The starting design was a 69-residue helical minibinder, modelled against a Nudix hydrolase domain-containing protein from the Terrabacteria group.

Target sequence: MPICINQNGDVFDEFLPVSEEEAAQMNLDFPITHALVVARNKDGFLLLHNTWKNHWELPGGILEPGESLRECAIREMAEETNQTSDHVTFRGMMKFRLKDGRIEYGGLFCADIDQERPFVINNEASRIVFWDGQQDIGYIDEIDKELLKYY

Starting binder: VPFEVDLAALEEAGFFRLSWKSKTASLRRLLVRFRAAVEQLAADGGDPERRERYQEQADLIEEELEERQ

Predicted structure:
């Protein structure tokens, strides 16, 4: 049974609670393509509203050449939300099955945001929120919402 | 040798595939890298199969970025 499925038809299939060192040395059967970050401050979880997808989601994105999963996670959080953290911890690997049948892995990090920085408009996000889990903010991608449990 | 290292890094990542998390800024940067690699191989008389492969990657990314508009 998959963990969850989003409205786009992507499937969060499995979570692998391995160490960051183990993940770096793994020979996985499908590509490792991206990293995601579950970040929090005192008010809640960091989410961004994606302009072209028109939904709330976690910060993160694809690896760029020469980049580690950790570097990707930190870069994407900064680019999309203008937030940084001195306390970024790896949680494990995520296995996804995309709607077209392709399979890929991503790395999941969590982070503690000690001091909120102002949002800066960028190519991906129109705004951010620190979501308390109760407030109705509109549609949140179901997979990204499920991943909040892994903080 | 910065450019040669850049080509090696690009090759290691060079099987671009859309992820459910392919962010627009990263795609734009990859497009620039693949276009630069195609130009360099053309200028150096480099391997035509590698040049064509990089051109195919650039075309895929360009098509995706167009769809996001």
């Amino acid at each position: 049974m998959p963990i969850c499925i989003n409205q786009n038809g992507d499937v969060f299939d499995e979570f692998l609670p391995v160490s960051e060192e183990e993940a770096a040395q793994m020979n996985l059967d499908f590509p490792i393509t991206h990293a995601l970050v579950v970040a929090r401050n005192k008010d809640g979880f960091l989410l961004l509203h994606n302009t072209w997808k028109n939904h709330w989601e976690l910060p993160g994105g694809i690896l760029e050449p020469g980049e580690s999963l950790r570097e990707c996670a930190i870069r994407e959080m900064a680019e999309e939300t203008n937030q940084t953290s001195d306390h970024v911890t790896f949680r494990g690997m995520m296995k996804f099955r995309l709607k077209d049948g392709r399979i890929e892995y991503g790395g999941l990090f969590c982070a503690d945001i000690d001091q909120e920085r102002p949002f800066v408009i960028n190519n991906e996000a129109s705004r951010i929120v620190f979501w308390d889990g109760q407030q109705d903010i509109g549609y949140i991608d179901e997979i990204d919402k499920e991943l909040l449990k892994y903080y | 040798v910065p450019f040669e290292v850049d080509l090696a890094a690009l090759e290691e990542a060079g099987f671009f595939r859309l992820s459910w998390k392919s962010k627009t800024a990263s795609l734009r940067r990859l497009l620039v890298r693949f276009r630069a690699a195609v130009e360099q191989l053309a200028a150096d008389g480099g391997d035509p199969e590698r040049r064509e492969r990089y051109q195919e990657q650039a075309d895929l990314i360009e098509e995706e970025l167009e769809e996001r508009q």

The loop between the binder's first two helices lay across the target's strands, with Trp20 against hydrophobic side chains and Lys21 and Lys23 paired with acidic ones. The second helix began beside the target's Glu64, Glu76 and Glu79. Both helices touched the target's Pro65, and the third reached its Trp52. Binding was never measured, and every structure and effect described here is a computed prediction.

## Trial 1: Positions 21, 25 and 64

For the K21E, A25N and E64N variant, predicted affinity fell sharply relative to the starting design. The binder's Lys21 had formed salt bridges with the target's Glu57 and Asp144. Glutamate lost them, and its charge was probably repelled there. The binder's Asn25 gained a hydrogen bond to the target's Asn123, while its Asn64 made no steady contact. The charge reversal was the likeliest cause, though it was not tested alone.

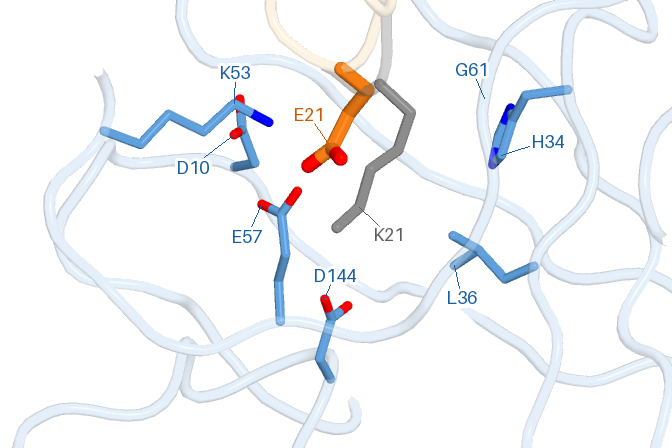
K21E near the target's Glu57 and Asp144, with the old side chain gray, the new one orange and target residues blue. Dashes in these pictures mark polar contacts in a single prediction; the description keeps to bonds found in a majority of the models.

## Trial 2: Position 29

With R29Q, the modelled binder held the target far less firmly. Arg29, on the second helix, had bridged to the target's Glu64 and Glu79 despite the like charge of its Arg75 nearby. Neutral glutamine found no steady partner, the pose shifted, and the binder's Lys23 lost the target's Glu57 and Gly60. The arginine apparently helped fix the binder's position.

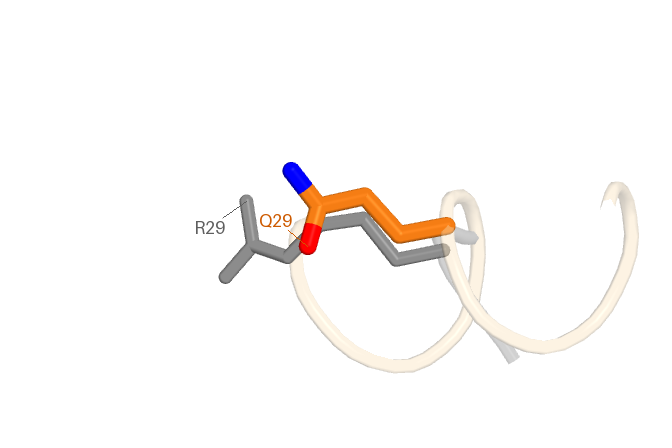
R29Q, with the old binder laid onto the new pose and no target residue close enough to draw.

## Trial 3: Positions 10, 30 and 68

As a result of L10K, L30N and R68L, expected affinity decreased steeply, and the binder could not be placed reliably. Its Leu30 had rested on the target's Pro65, which Leu10 grazed, and its Arg68 had lain against the target's Trp52. Polar replacements for the leucines may have disturbed the binder's own packing as well as the interface, but the effects could not be separated.

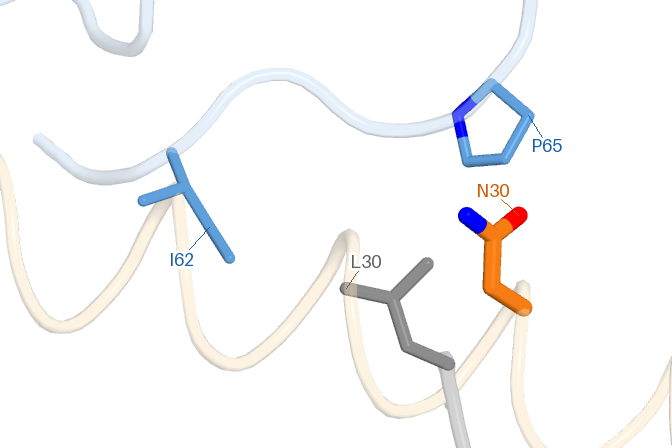
L30N, laid onto the earlier pose, with the target's Ile62 and Pro65.

## Trial 4: Position 19

Here S19Y kept predicted binding about steady. The loop's Ser19 had hydrogen-bonded to the target's Glu104, whereas tyrosine leaned against both Glu104 and Thr33. The binder's Trp20 rearranged its contacts, and its Lys21 lost the bridge to the target's Glu57. New packing seemed to offset the lost polar contacts, and the serine stayed.

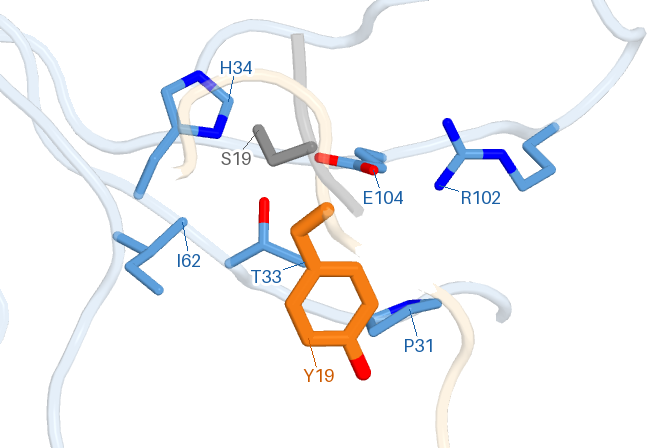
S19Y with the target's Thr33, His34 and Glu104.

## Trial 5: Position 17

Introducing R17S into the binder left its computed affinity essentially unchanged. Arg17 had lain against the target's Arg102, which the short serine scarcely reached. Contact between these like-charged side chains probably contributed little, and the mutation was not kept.

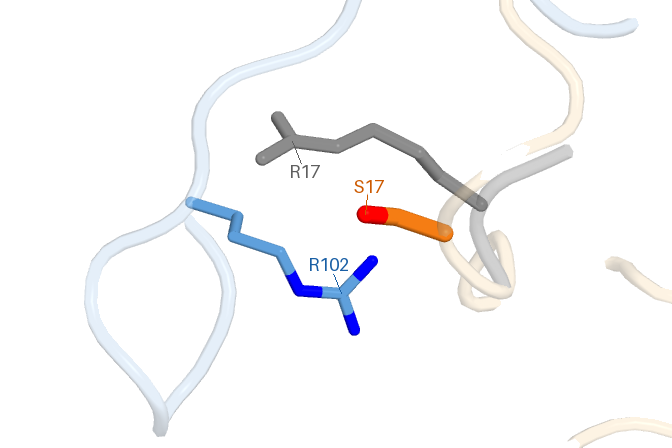
R17S beside the target's Arg102.

## Trial 6: Position 33

For the R33E variant, predicted affinity stayed level with the running best. Arg33, on the second helix, had rested on the target's Pro65, and glutamate only brushed it. With no salt bridge to break, charge seemed to matter little here. The arginine remained.

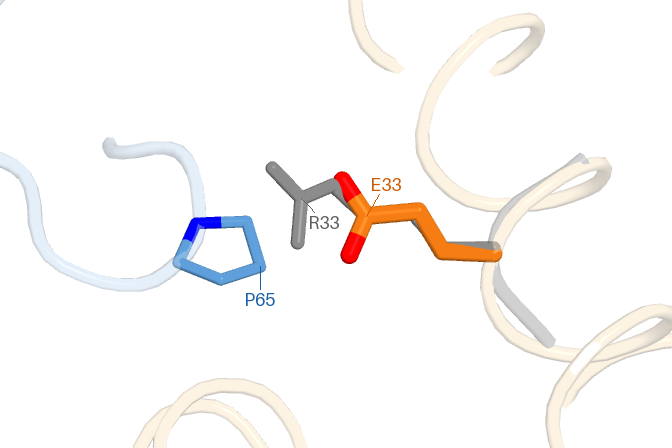
R33E beside the target's Pro65.

## Trial 7: Position 19

With S19I, the binder was predicted to hold the target much less firmly, and no dependable pose emerged. Isoleucine could not supply the serine's hydrogen bond to the target's Glu104, but tyrosine had lost that bond and been tolerated. Branching close to the backbone may have crowded the loop, although there were no contacts to confirm this.

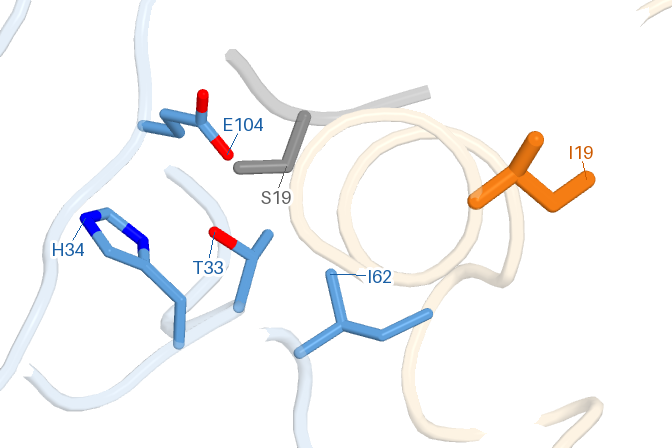
S19I, laid onto the earlier pose, with the target's Thr33, His34 and Glu104.

## Trial 8: Positions 19, 29 and 30

As a result of S19D, R29K and L30T, modelled affinity dropped heavily, again without a trustworthy pose. Aspartate would bring a negative charge toward the target's Glu104, lysine might span its Glu64 and Glu79 less well than arginine, and threonine would offer its Pro65 less nonpolar surface. Any of these could have contributed.

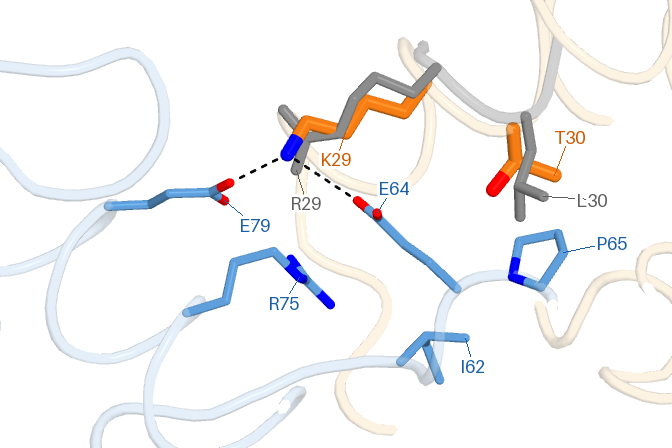
R29K and L30T with the target's Glu64, Pro65, Arg75 and Glu79.

## Trial 9: Position 13

Here A13Y raised predicted binding, and the variant became the running best. Ala13, on the first helix, had touched only the target's Pro65. Tyrosine lay along the target's Leu63, Glu64 and Pro65 and hydrogen-bonded to the Leu63 backbone, while the binder's Ser22 settled against the target's Ile62. A broad ring with a polar tip appeared to suit this loop, which offered both a surface to cover and an accessible backbone.

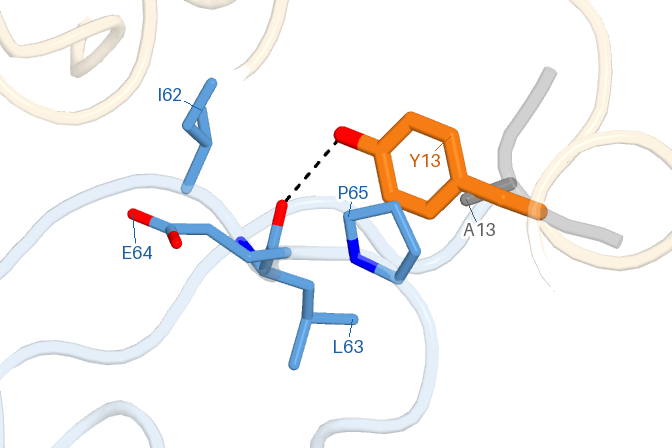
A13Y with the target's Ile62, Leu63, Glu64 and Pro65.

## Trial 10: Position 44

Introducing D44S into the binder made no real difference to its expected affinity. Neither aspartate nor serine at this second-helix position had steady contact with the target, and the running best stood.

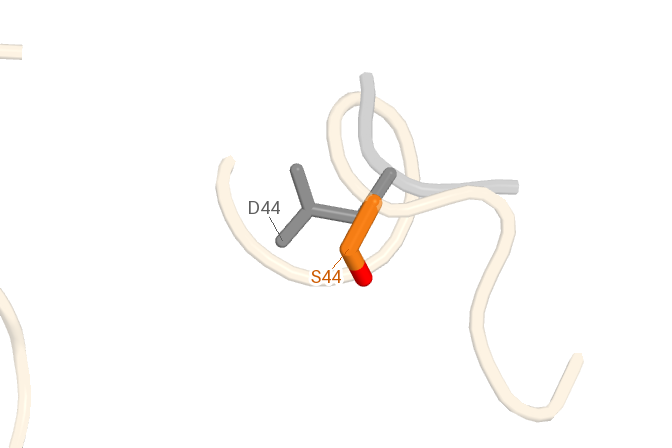
D44S, with no target residue close enough to draw.

## Trial 11: Positions 21, 30 and 68

For the K21F, L30M and R68Q variant, computed affinity fell far below the running best. Phenylalanine fitted against the target's His34, Leu36 and Phe96, but gave up the lysine's salt bridges and a backbone hydrogen bond to the target's Ile62. The binder's Met30 still covered the target's Pro65, while its Gln68 hardly reached Trp52 there. Nonpolar packing may have been a poor trade for charge pairing, although the change at position 68 could also have hurt.

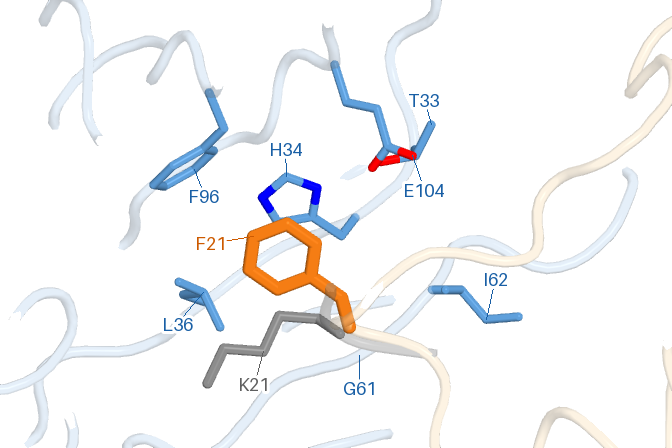
K21F with the target's His34, Leu36 and Phe96.

## Trial 12: Position 25

With A25Q, the modelled binder held the target about as firmly as before. Ala25, near the start of the second helix, had only skimmed the target. Glutamine hydrogen-bonded to the target's Asn123, but such a bond at the rim may merely replace one to water. It was not carried forward.

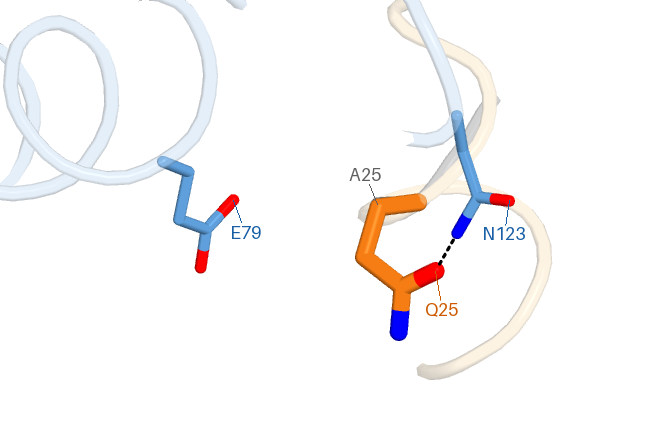
A25Q with the target's Glu79 and Asn123.

## Trial 13: Position 29

As a result of R29M, predicted affinity decreased greatly. Methionine still lay against the target's Glu64 but could form no salt bridge with it or with Glu79. The binder's Ser26 also lost its hydrogen bond to that Glu64. Taken with R29Q, this suggested that a long side chain was insufficient without the positive charge.

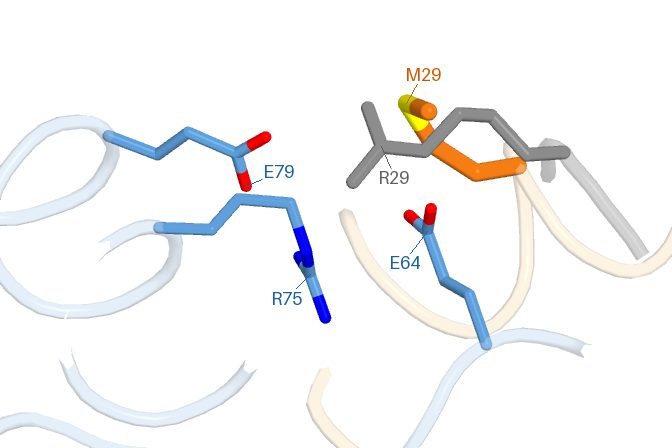
R29M with the target's Glu64, Arg75 and Glu79.

## Trial 14: Positions 20, 33 and 68

Here W20N, R33L and R68Y lowered predicted binding substantially. The binder's Trp20 had filled the space lined by the target's Leu36, Phe96, Leu98 and Ile143, and hydrogen-bonded to its His34. The small asparagine left these and bonded to the target's Asp10. Leu33 and Tyr68 in the binder kept their predecessors' contacts, so the vacated pocket was a plausible cause, though not an isolated one.

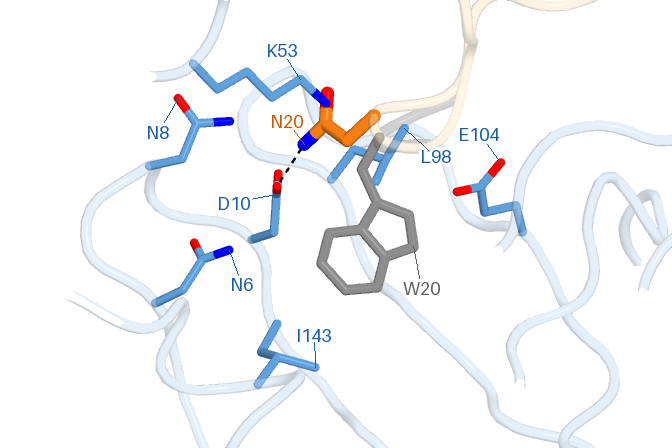
W20N with the target's Asp10, Lys53, Leu98 and Ile143.

## Trial 15: Position 68

Introducing R68K into the binder lowered its computed affinity. Arg68, at the end of the third helix, had lain against the target's Trp52, which lysine only grazed, and several contacts of the binder's loop were lost too. Since the charge was unchanged, arginine's flat guanidinium group probably suited the indole ring better.

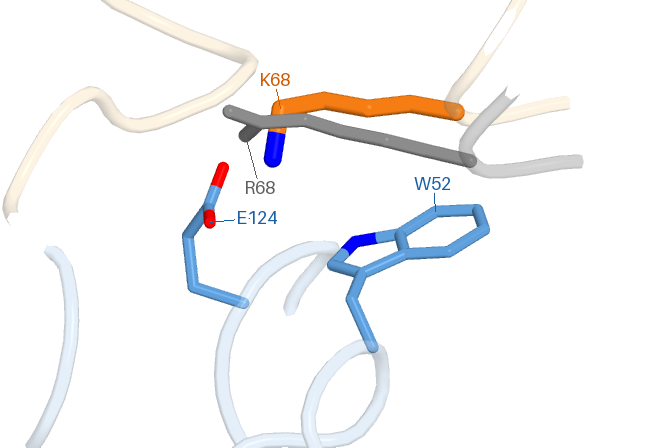
R68K with the target's Trp52 and Glu124.

## Trial 16: Position 20

For the W20R variant, predicted affinity stayed roughly level with the running best. Arginine lost the hydrogen bond to the target's His34, but still lay against its Phe96, Leu98 and Ile143 and added salt bridges to its Asp141 and Asp144. Unlike asparagine, it seemed long enough to occupy the pocket and reach the acidic edge. The tryptophan was retained.

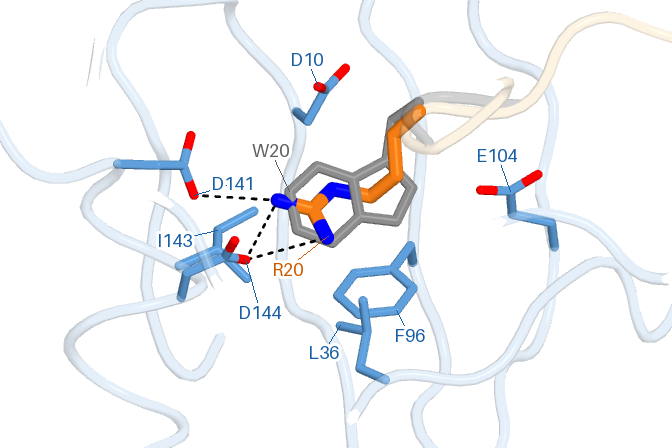
W20R with the target's Phe96, Asp141, Ile143 and Asp144.

## Trial 17: Positions 9, 17 and 18

With A9I, R17E and L18I, the binder was predicted to hold the target more firmly, and all three entered the running best. Its Ala9 had by then only grazed the target's Pro65, whereas isoleucine packed against it. Its Glu17 lay against the target's Arg102, replacing a like charge with an opposite one, although no salt bridge appeared. Its Ile18 kept the backbone hydrogen bond to Arg102. Fuller packing and better charge matching may both have helped, but no single mutation could be credited.

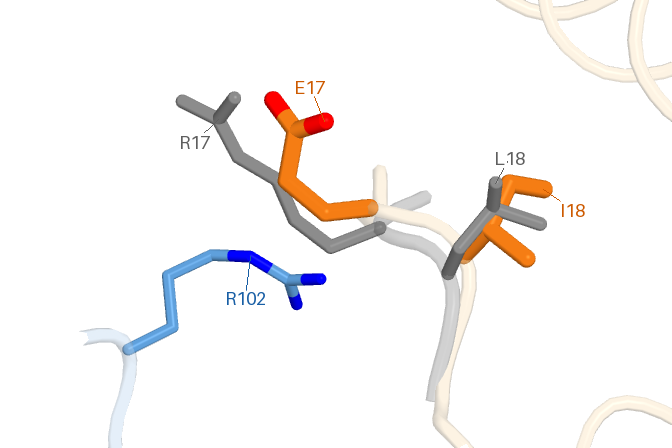
L18I and R17E beside the target's Arg102.

## Trial 18: Positions 21, 25 and 64

As a result of K21R, A25F and E64S, expected affinity decreased sharply, and the binder had no reliable placement. Arginine preserved Lys21's charge but may have been too bulky between the target's His34 and Leu36. Phenylalanine added bulk near the target's Glu79 and Glu124, and the binder's Glu64 had merely brushed the target's Trp52. The contacts did not settle the cause.

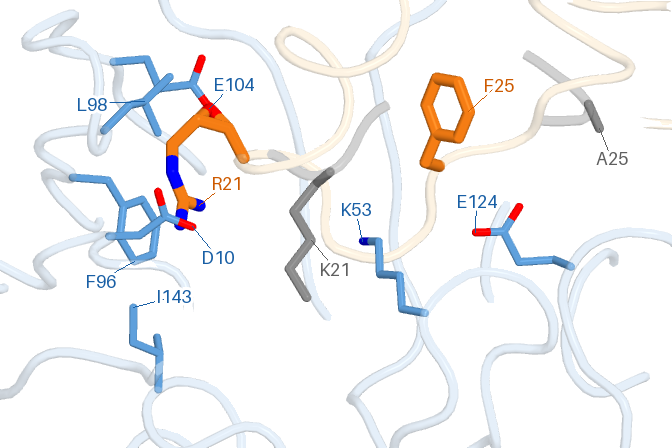
K21R and A25F with the target's Asp10, Phe96, Glu104 and Glu124.

## The final design

The best design came from trial 17 and carried A9I, A13Y, R17E and L18I. It had a confidently modelled interface and was predicted to bind far better than the start.

Final binder: VPFEVDLAILEEYGFFEISWKSKTASLRRLLVRFRAAVEQLAADGGDPERRERYQEQADLIEEELEERQ

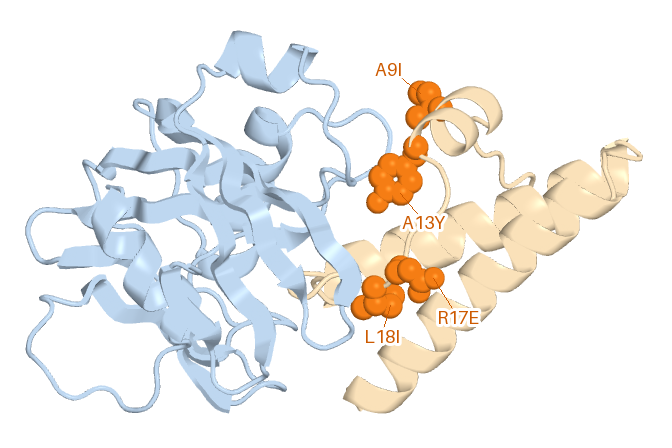
The final complex, with the target pale blue, the binder pale orange and side chains that differ from the start as orange spheres.

The predictions favored positive side chains facing this target's acidic residues: the binder's Lys21 toward Glu57 and Asp144, its Arg29 toward Glu64 and Glu79, and its Lys23, never varied, toward Glu57 and Glu80. Binder position 20 suited a large residue, tryptophan or arginine, against the target's Phe96, Leu98 and Ile143. The target's loop around Pro65 was best covered by Tyr13, alongside the nonpolar Ile9 and Leu30, and its Trp52 was better met by arginine than lysine at binder position 68.

The binder's Thr24 and Ser26, also never varied, supplied hydrogen bonds, while its positions 17, 25, 33 and 44 tolerated the single mutations tried. The predictions argued against neutral residues at position 29 and isoleucine at 19. Less certainly, because these came only in combinations, they also disfavored replacing Lys21, shrinking Trp20 or making Leu30 polar.